Designing a nanobody against an Amaricoccus DNA transformation protein

The target is a DNA transformation protein from Amaricoccus, or possibly one domain of it.

Target sequence: MLGGMAKARPEILDYYAELFEPLGVVEARRLFGGWQLLLDGRGFAFVISDVLYFRTDPPLRSELEGEGSRPFAYSRKDGREISTKLMSAPEADVDDPDALRAWAVRALAVG

Starting nanobody sequence: EVQLVESGGGVVQPGGSLRLSCVASRIIFDGSIMAWYRQTPGNQRDWLATITRRGVTAYADSVKGRFTVSRDNAKNTVYLQMNSLRPEDTALYYCRDPNTGYWGQGTLVTVSS

A model of the two together, with the target as the first chain:
Amino acid sequence: MLGGMAKARPEILDYYAELFEPLGVVEARRLFGGWQLLLDGRGFAFVISDVLYFRTDPPLRSELEGEGSRPFAYSRKDGREISTKLMSAPEADVDDPDALRAWAVRALAVG
Amino acid sequence: EVQLVESGGGVVQPGGSLRLSCVASRIIFDGSIMAWYRQTPGNQRDWLATITRRGVTAYADSVKGRFTVSRDNAKNTVYLQMNSLRPEDTALYYCRDPNTGYWGQGTLVTVSS
Repeated sequence: MLGGMAKARPEILDYYAELFEPLGVVEARRLFGGWQLLLDGRGFAFVISDVLYFRTDPPLRSELEGEGSRPFAYSRKDGREISTKLMSAPEADVDDPDALRAWAVRALAVG
Repeated sequence: EVQLVESGGGVVQPGGSLRLSCVASRIIFDGSIMAWYRQTPGNQRDWLATITRRGVTAYADSVKGRFTVSRDNAKNTVYLQMNSLRPEDTALYYCRDPNTGYWGQGTLVTVSS
């Protein structure tokens, strides 16, 4: 049995690639347990466990928190919780392509 | 080295319009994204608008419907058309290329009677 030998690219990546294609050339690359999304070579988002997260700076993070978004966080071996600058897409917007594209354009300016 | 030069600021009455320009002194081919910010004294720079290479835009709620960002890639120029200006729009306006991380010196817009 060779199932699982190379972890399959999640189908949701094709969905997001198509959704974000009007913004530019969309690429996805495997990175640290998830998939980084890039537009014209510029990273702006990740898909981790089928959840879309946007890269943020403090102002964008605050706005997304106000919409109910949560950071991607993980625990280190020493027990410390690491909270990243990645903020989940607002739940109200996950089915709204125009809203997701607007957030993506915001995330593209982070840097 | 990429340099960004903003221009078009000035003094205008409330309700008036201004068009700002941001010219890159060198070609920015990977400038897939360009953004406008503004800053008042004592405050952080506020994001206003972003435009992708293909012309897809996003705006801060405070300026949506009044400001329009556009670009002319042949001239390495990004514009900010500002309509229905209010006194609270008085600020130093900056363009930014996130790929280089550079800011221009800014152009001052004053809205007062």

The site on the target combines helical residues (P22, L23, E63, V105, R106, L108 and A109), strand residues L39 and R42, and loop residues G24, D40 and G111. Both chains are numbered sequentially, so nanobody positions follow no antibody scheme. All structures and binding changes here come from a computational model that judges predicted interfaces, and none is measured.

Each step is made on the best design so far and compared with it. Replacements are always in the nanobody, and target residues are marked as such.

1. What does I33L do in CDR1? Prediction: Binding is essentially unchanged. I33 rests against target L108, and leucine keeps that contact while also reaching target A109. The two similarly sized hydrophobic side chains appear to serve equally well, and I33 stays.

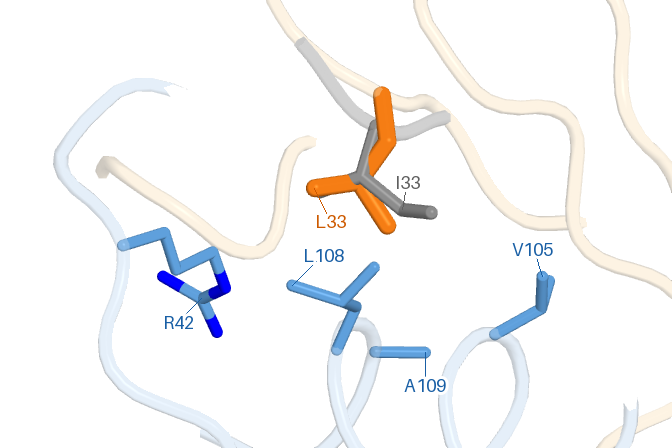
I33L near target R42, V105, L108 and A109, with the old side chain gray, the new one orange and target residues blue, as in all close-ups. Here and below, any dashes link polar atoms that lie close in one sampled model; the text counts only contacts that most of the models share.

2. How does I33P+T50H+T52L+R96P fare? Prediction: The set greatly diminishes binding and is dropped. Beforehand, I33 touches target L108, CDR2 residues T50 and T52 lie against target V105, and R96 in CDR3 hydrogen-bonds to the backbone of target A109. The variant cannot be placed reliably. Prolines might distort the backbone, but no single replacement can be blamed.

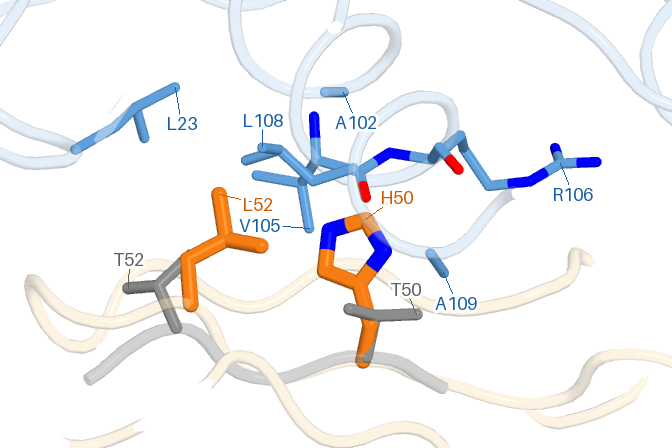
T52L and T50H laid onto the earlier design's pose, near target L23, V105 and L108.

3. What follows from T50I+R53T+T57F+R96N? Prediction: Binding falls sharply, leaving no dependable binding arrangement. In the best design so far, T50 meets target V105, while R53 and T57, also in CDR2, only graze target D40 and V105, respectively. Like step 2, this rejected set alters T50 and removes the arginine that bonds to target A109.

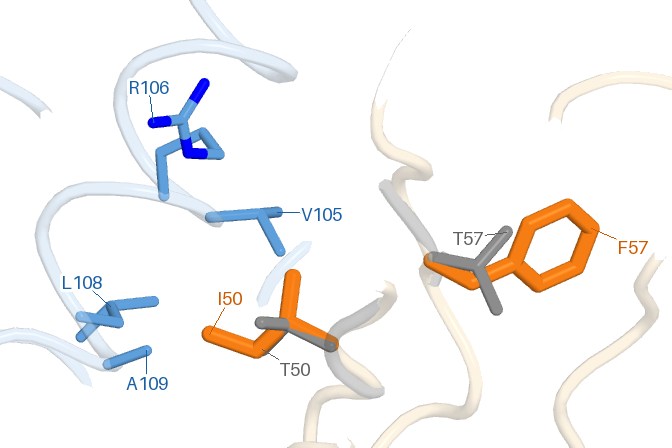
T50I and T57F laid onto the earlier design's pose, near target V105, R106, L108 and A109.

4. What about R96L alone? Prediction: This one replacement greatly diminishes binding, and the nanobody's position becomes uncertain. Leucine's side chain cannot donate arginine's hydrogen bond to the backbone of target A109, which suggests that this bond helps anchor the starting design. R96 stays.

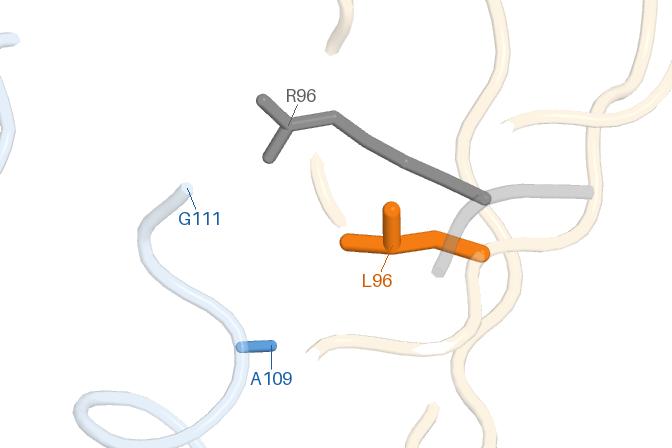
R96L near target A109 and G111.

5. How does CDR3 respond to N99Y? Prediction: Binding is much diminished, so N99 is retained. Asparagine hydrogen-bonds to target R42, whereas the tyrosine variant has no trustworthy placement. A bulky ring may be unable to reproduce the geometry of the small amide.

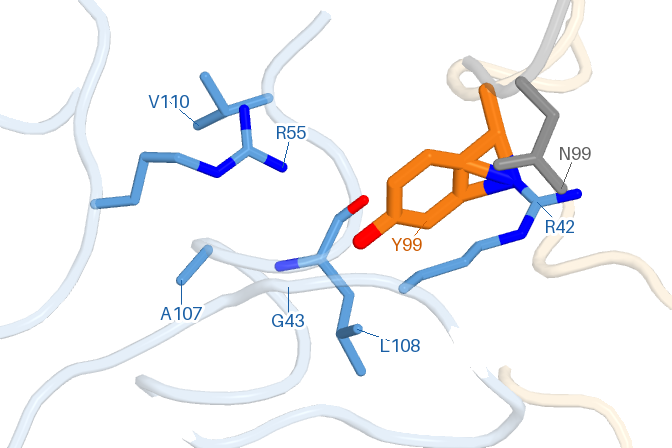
N99Y near target R42, L108 and V110.

6. What is the effect of F29T+S32T+T52V+A58G? Prediction: Binding holds about level, and the set is not adopted. Position 29 has no lasting target contact either way, and position 32 loses its faint touch on target D40. V52 trades packing against target V105 for glancing contacts with target L23 and L108. In CDR2, G58 only skims target V105, where alanine sat firmly, and R54 leaves target G24. Individual gains and losses could be cancelling.

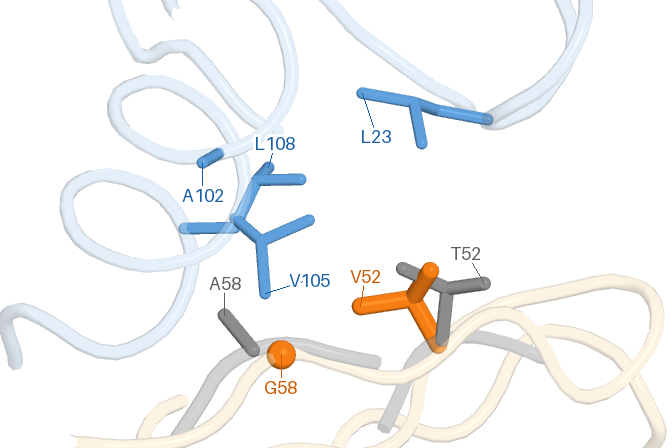
T52V and A58G near target L23, A102, V105 and L108.

7. What happens with S32L in CDR1? Prediction: It diminishes binding and is discarded. Serine just brushes target D40, and with leucine the complex cannot be modelled with confidence. A larger, oily side chain may sit poorly beside that carboxylate.

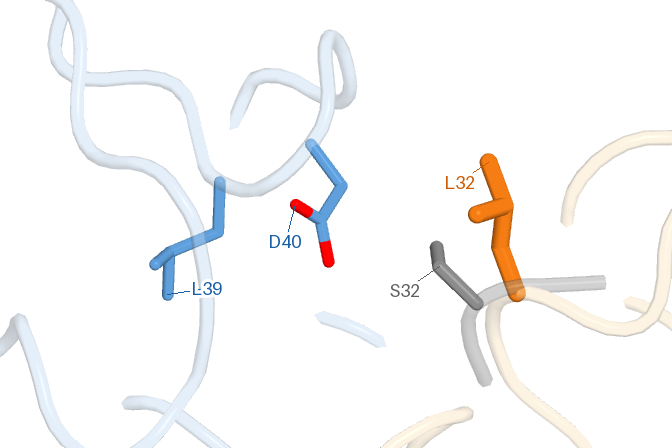
S32L near target L39 and D40.

8. Where does S32H+V56I+R96M+N99W lead? Prediction: Binding drops steeply, and no reliable arrangement emerges. The set changes S32 beside target D40, the CDR2 residue V56 against target L23, and the hydrogen-bonding pair R96 and N99. Steps 4 and 5 make that pair the likely suspects, but the effects are not separated. Nothing carries forward.

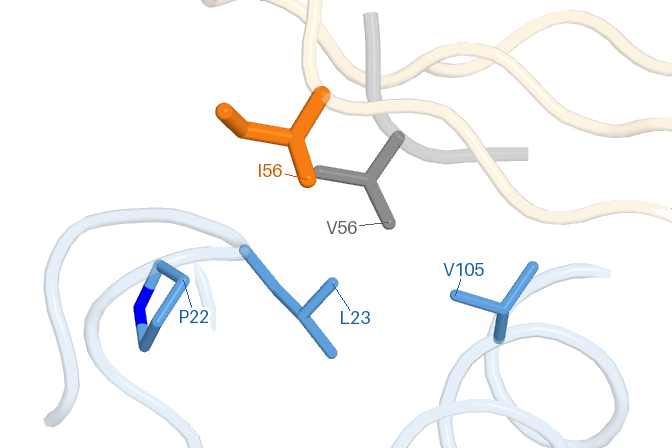
V56I near target P22, L23 and V105.

9. What does R96Q do? Prediction: Glutamine greatly diminishes binding, again leaving the placement unresolved. It can donate hydrogen bonds, so polarity alone seems insufficient. Arginine's reach to the target A109 backbone, its charge, or both may matter, and it stays.

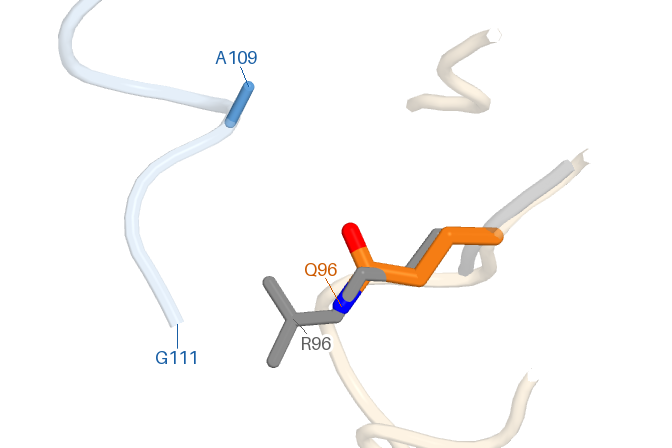
R96Q near target A109 and G111.

10. How does P98L in CDR3 fare? Prediction: It boosts binding and gives a new best design so far. Proline lies against target A109. Leucine keeps that contact, adds packing against target R42, and hydrogen-bonds to R42 through its own backbone. Removing proline's ring frees a backbone NH and lets the loop adjust, which may explain the gain. Framework residue Y37 now bonds to the target A109 backbone, framework W47 leans on that alanine, and I33 reaches target D40. Meanwhile, R96 loses its bond to target A109, and N99 switches from target R42 to the target D40 backbone.

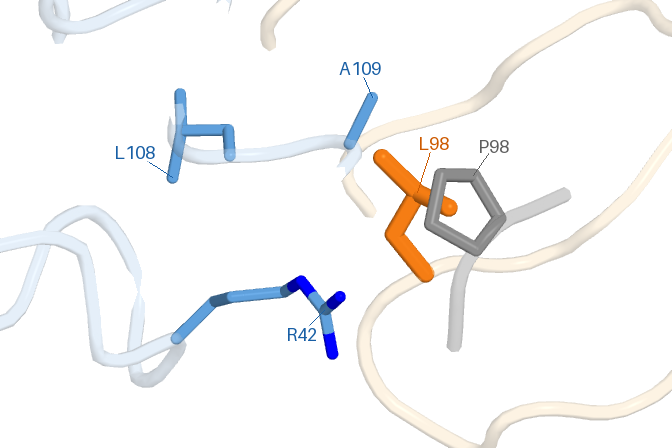
P98L near target R42, L108 and A109.

11. What comes of I33M+R54K+T57P+N99Q? Prediction: Together they greatly diminish binding and are set aside. M33 adds target L39 to its contacts with target D40, R42 and L108. K54 keeps arginine's hydrogen bond to the target E21 backbone and its contact with target G24, but loses the salt bridge to target E21 and the packing on target L23. P57 still skims target V105, and Q99 still bonds to the target D40 backbone. These modest shifts do not clearly explain so large a loss.

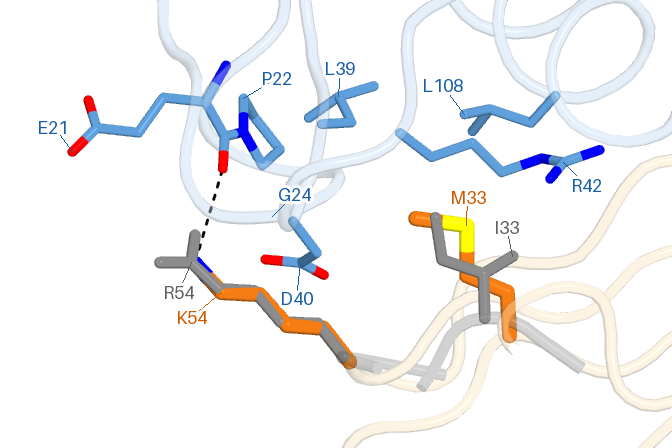
R54K and I33M near target E21, G24, L39, D40, R42 and L108.

12. What does T52V do by itself? Prediction: Binding is boosted, and V52 is carried forward. Threonine now only grazes target L23, L39, V105 and L108, whereas valine settles against target L23 and L39, although I33 loses target D40. Exchanging a hydroxyl for a methyl plausibly suits this hydrophobic patch. In step 6, the same replacement came with three others and before L98.

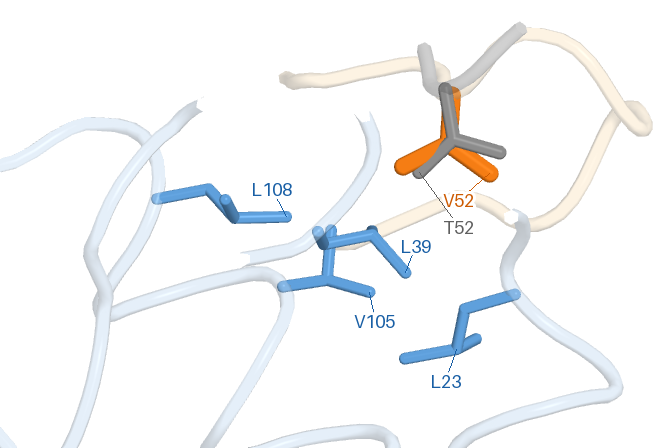
T52V near target L23, L39, V105 and L108.

13. How does CDR2 respond to R54T? Prediction: Threonine boosts binding and joins the best design so far. Arginine bonds to the target E21 backbone and touches target G24. T54 instead hydrogen-bonds to the backbone of target P22 and L23 and nestles against both, while V52 gains target V105. A short polar side chain seems to let the loop fit more snugly.

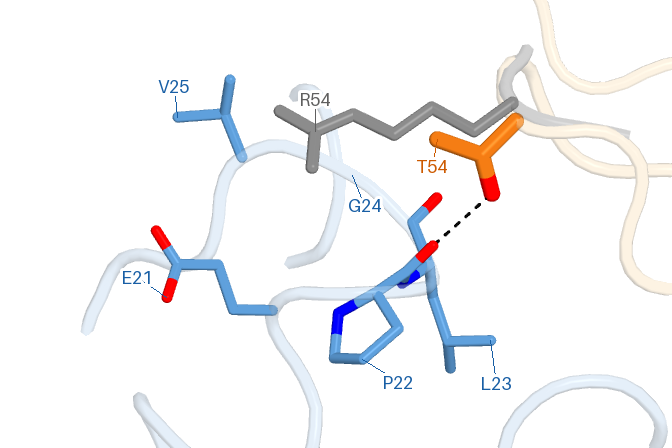
R54T near target E21, P22, L23 and G24.

14. What is the result of G31R+V52T+T54D+N99Q? Prediction: Binding is greatly diminished, and the set is rejected. R31 in CDR1 merely brushes target D40, as glycine does, and Q99 preserves the bond to that residue's backbone. T52 gives up valine's packing against target L23, L39 and V105. D54 loses both backbone hydrogen bonds and hardly reaches target P22, perhaps because a carboxylate cannot donate to carbonyls. L98 gains target L108, but that does not offset the losses, which probably centre on positions 52 and 54.

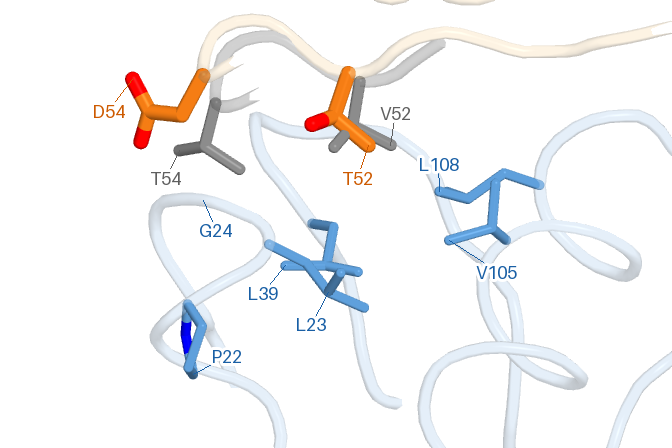
V52T and T54D near target P22, L23, L39 and V105.

15. What about R53V in CDR2? Prediction: This replacement diminishes binding, so R53 stays. Arginine by now forms a salt bridge with target D40, while valine makes only slight contact with target L23 and D40. The charge pair seems to be lost with little in return.

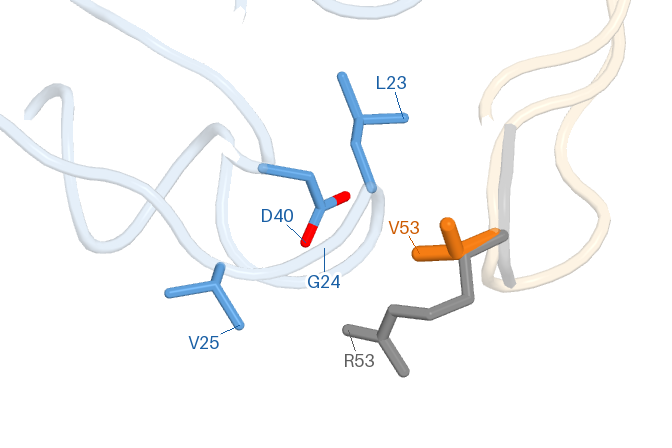
R53V near target L23, G24, V25 and D40.

16. What does F29L do in CDR1? Prediction: Binding stays much the same, and the replacement is not kept. Neither side chain holds a target contact, although R53 gains packing against target D40. Position 29 appears to lie outside the interface.

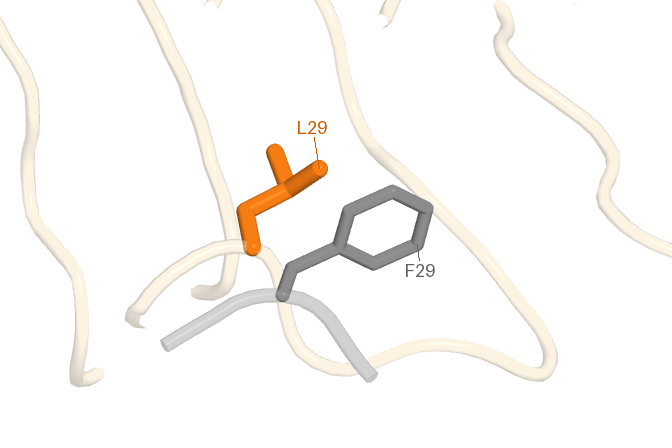
F29L, with no target residue close enough to be drawn.

17. How does F29L+G31S+R53V+A58G fare? Prediction: The combination boosts binding and is adopted. L29 and S31 make no lasting target contact. V53 lies against target D40 in place of the salt bridge. G58 gives up alanine's packing against target V105 and R106, and V52 loses target L39 and V105. These contacts do not explain the gain. Since R53V alone is unfavorable and F29L alone is neutral, the benefit may depend on G31S, A58G or their interplay with the others.

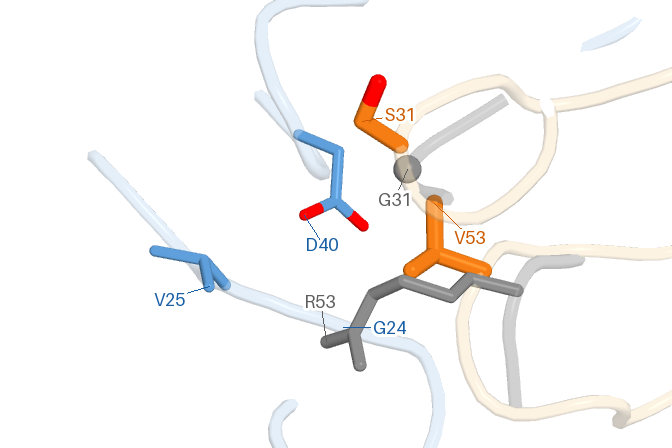
R53V and G31S near target G24, V25 and D40.

The best design overall carries F29L+G31S+T52V+R53V+R54T+A58G+P98L. It is predicted to bind far better than the start, through a confidently modelled interface.

Final nanobody sequence: EVQLVESGGGVVQPGGSLRLSCVASRIILDSSIMAWYRQTPGNQRDWLATIVVTGVTGYADSVKGRFTVSRDNAKNTVYLQMNSLRPEDTALYYCRDLNTGYWGQGTLVTVSS

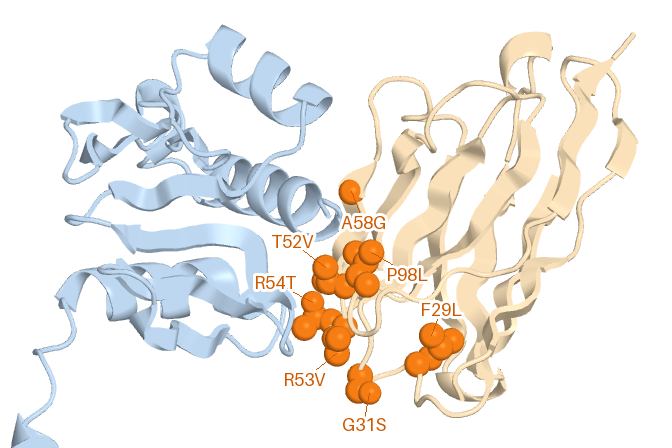
The whole final complex, with the target pale blue, the nanobody pale orange and side chains that differ from the start as orange spheres.

The predictions favor a binder that covers this target's hydrophobic patches and hydrogen-bonds to its exposed backbone. In CDR2, that means valines at 52 and 56 against target L23, T50 against target V105, and a short donor, threonine, at 54 for the backbone of target P22 and L23. In CDR3, it means leucine at 98 against target R42 and A109, with the small amide N99 bonding to the target D40 backbone. An aliphatic residue at 33 covers target L108, while framework Y37 bonds to the target A109 backbone and W47 rests on target R106 and A109.

The predictions also favor keeping arginine at 96, which finally bonds to the target G111 backbone, though its replacements are all tested before P98L. Two close like-charge pairs remain: R96 with target R42, and framework D61 with target E63. The choices to avoid are leucine or glutamine at 96, tyrosine at 99, leucine at 32 and, less certainly, aspartate at 54. At position 53, valine is favored over the salt bridge to target D40 only alongside the other replacements of step 17.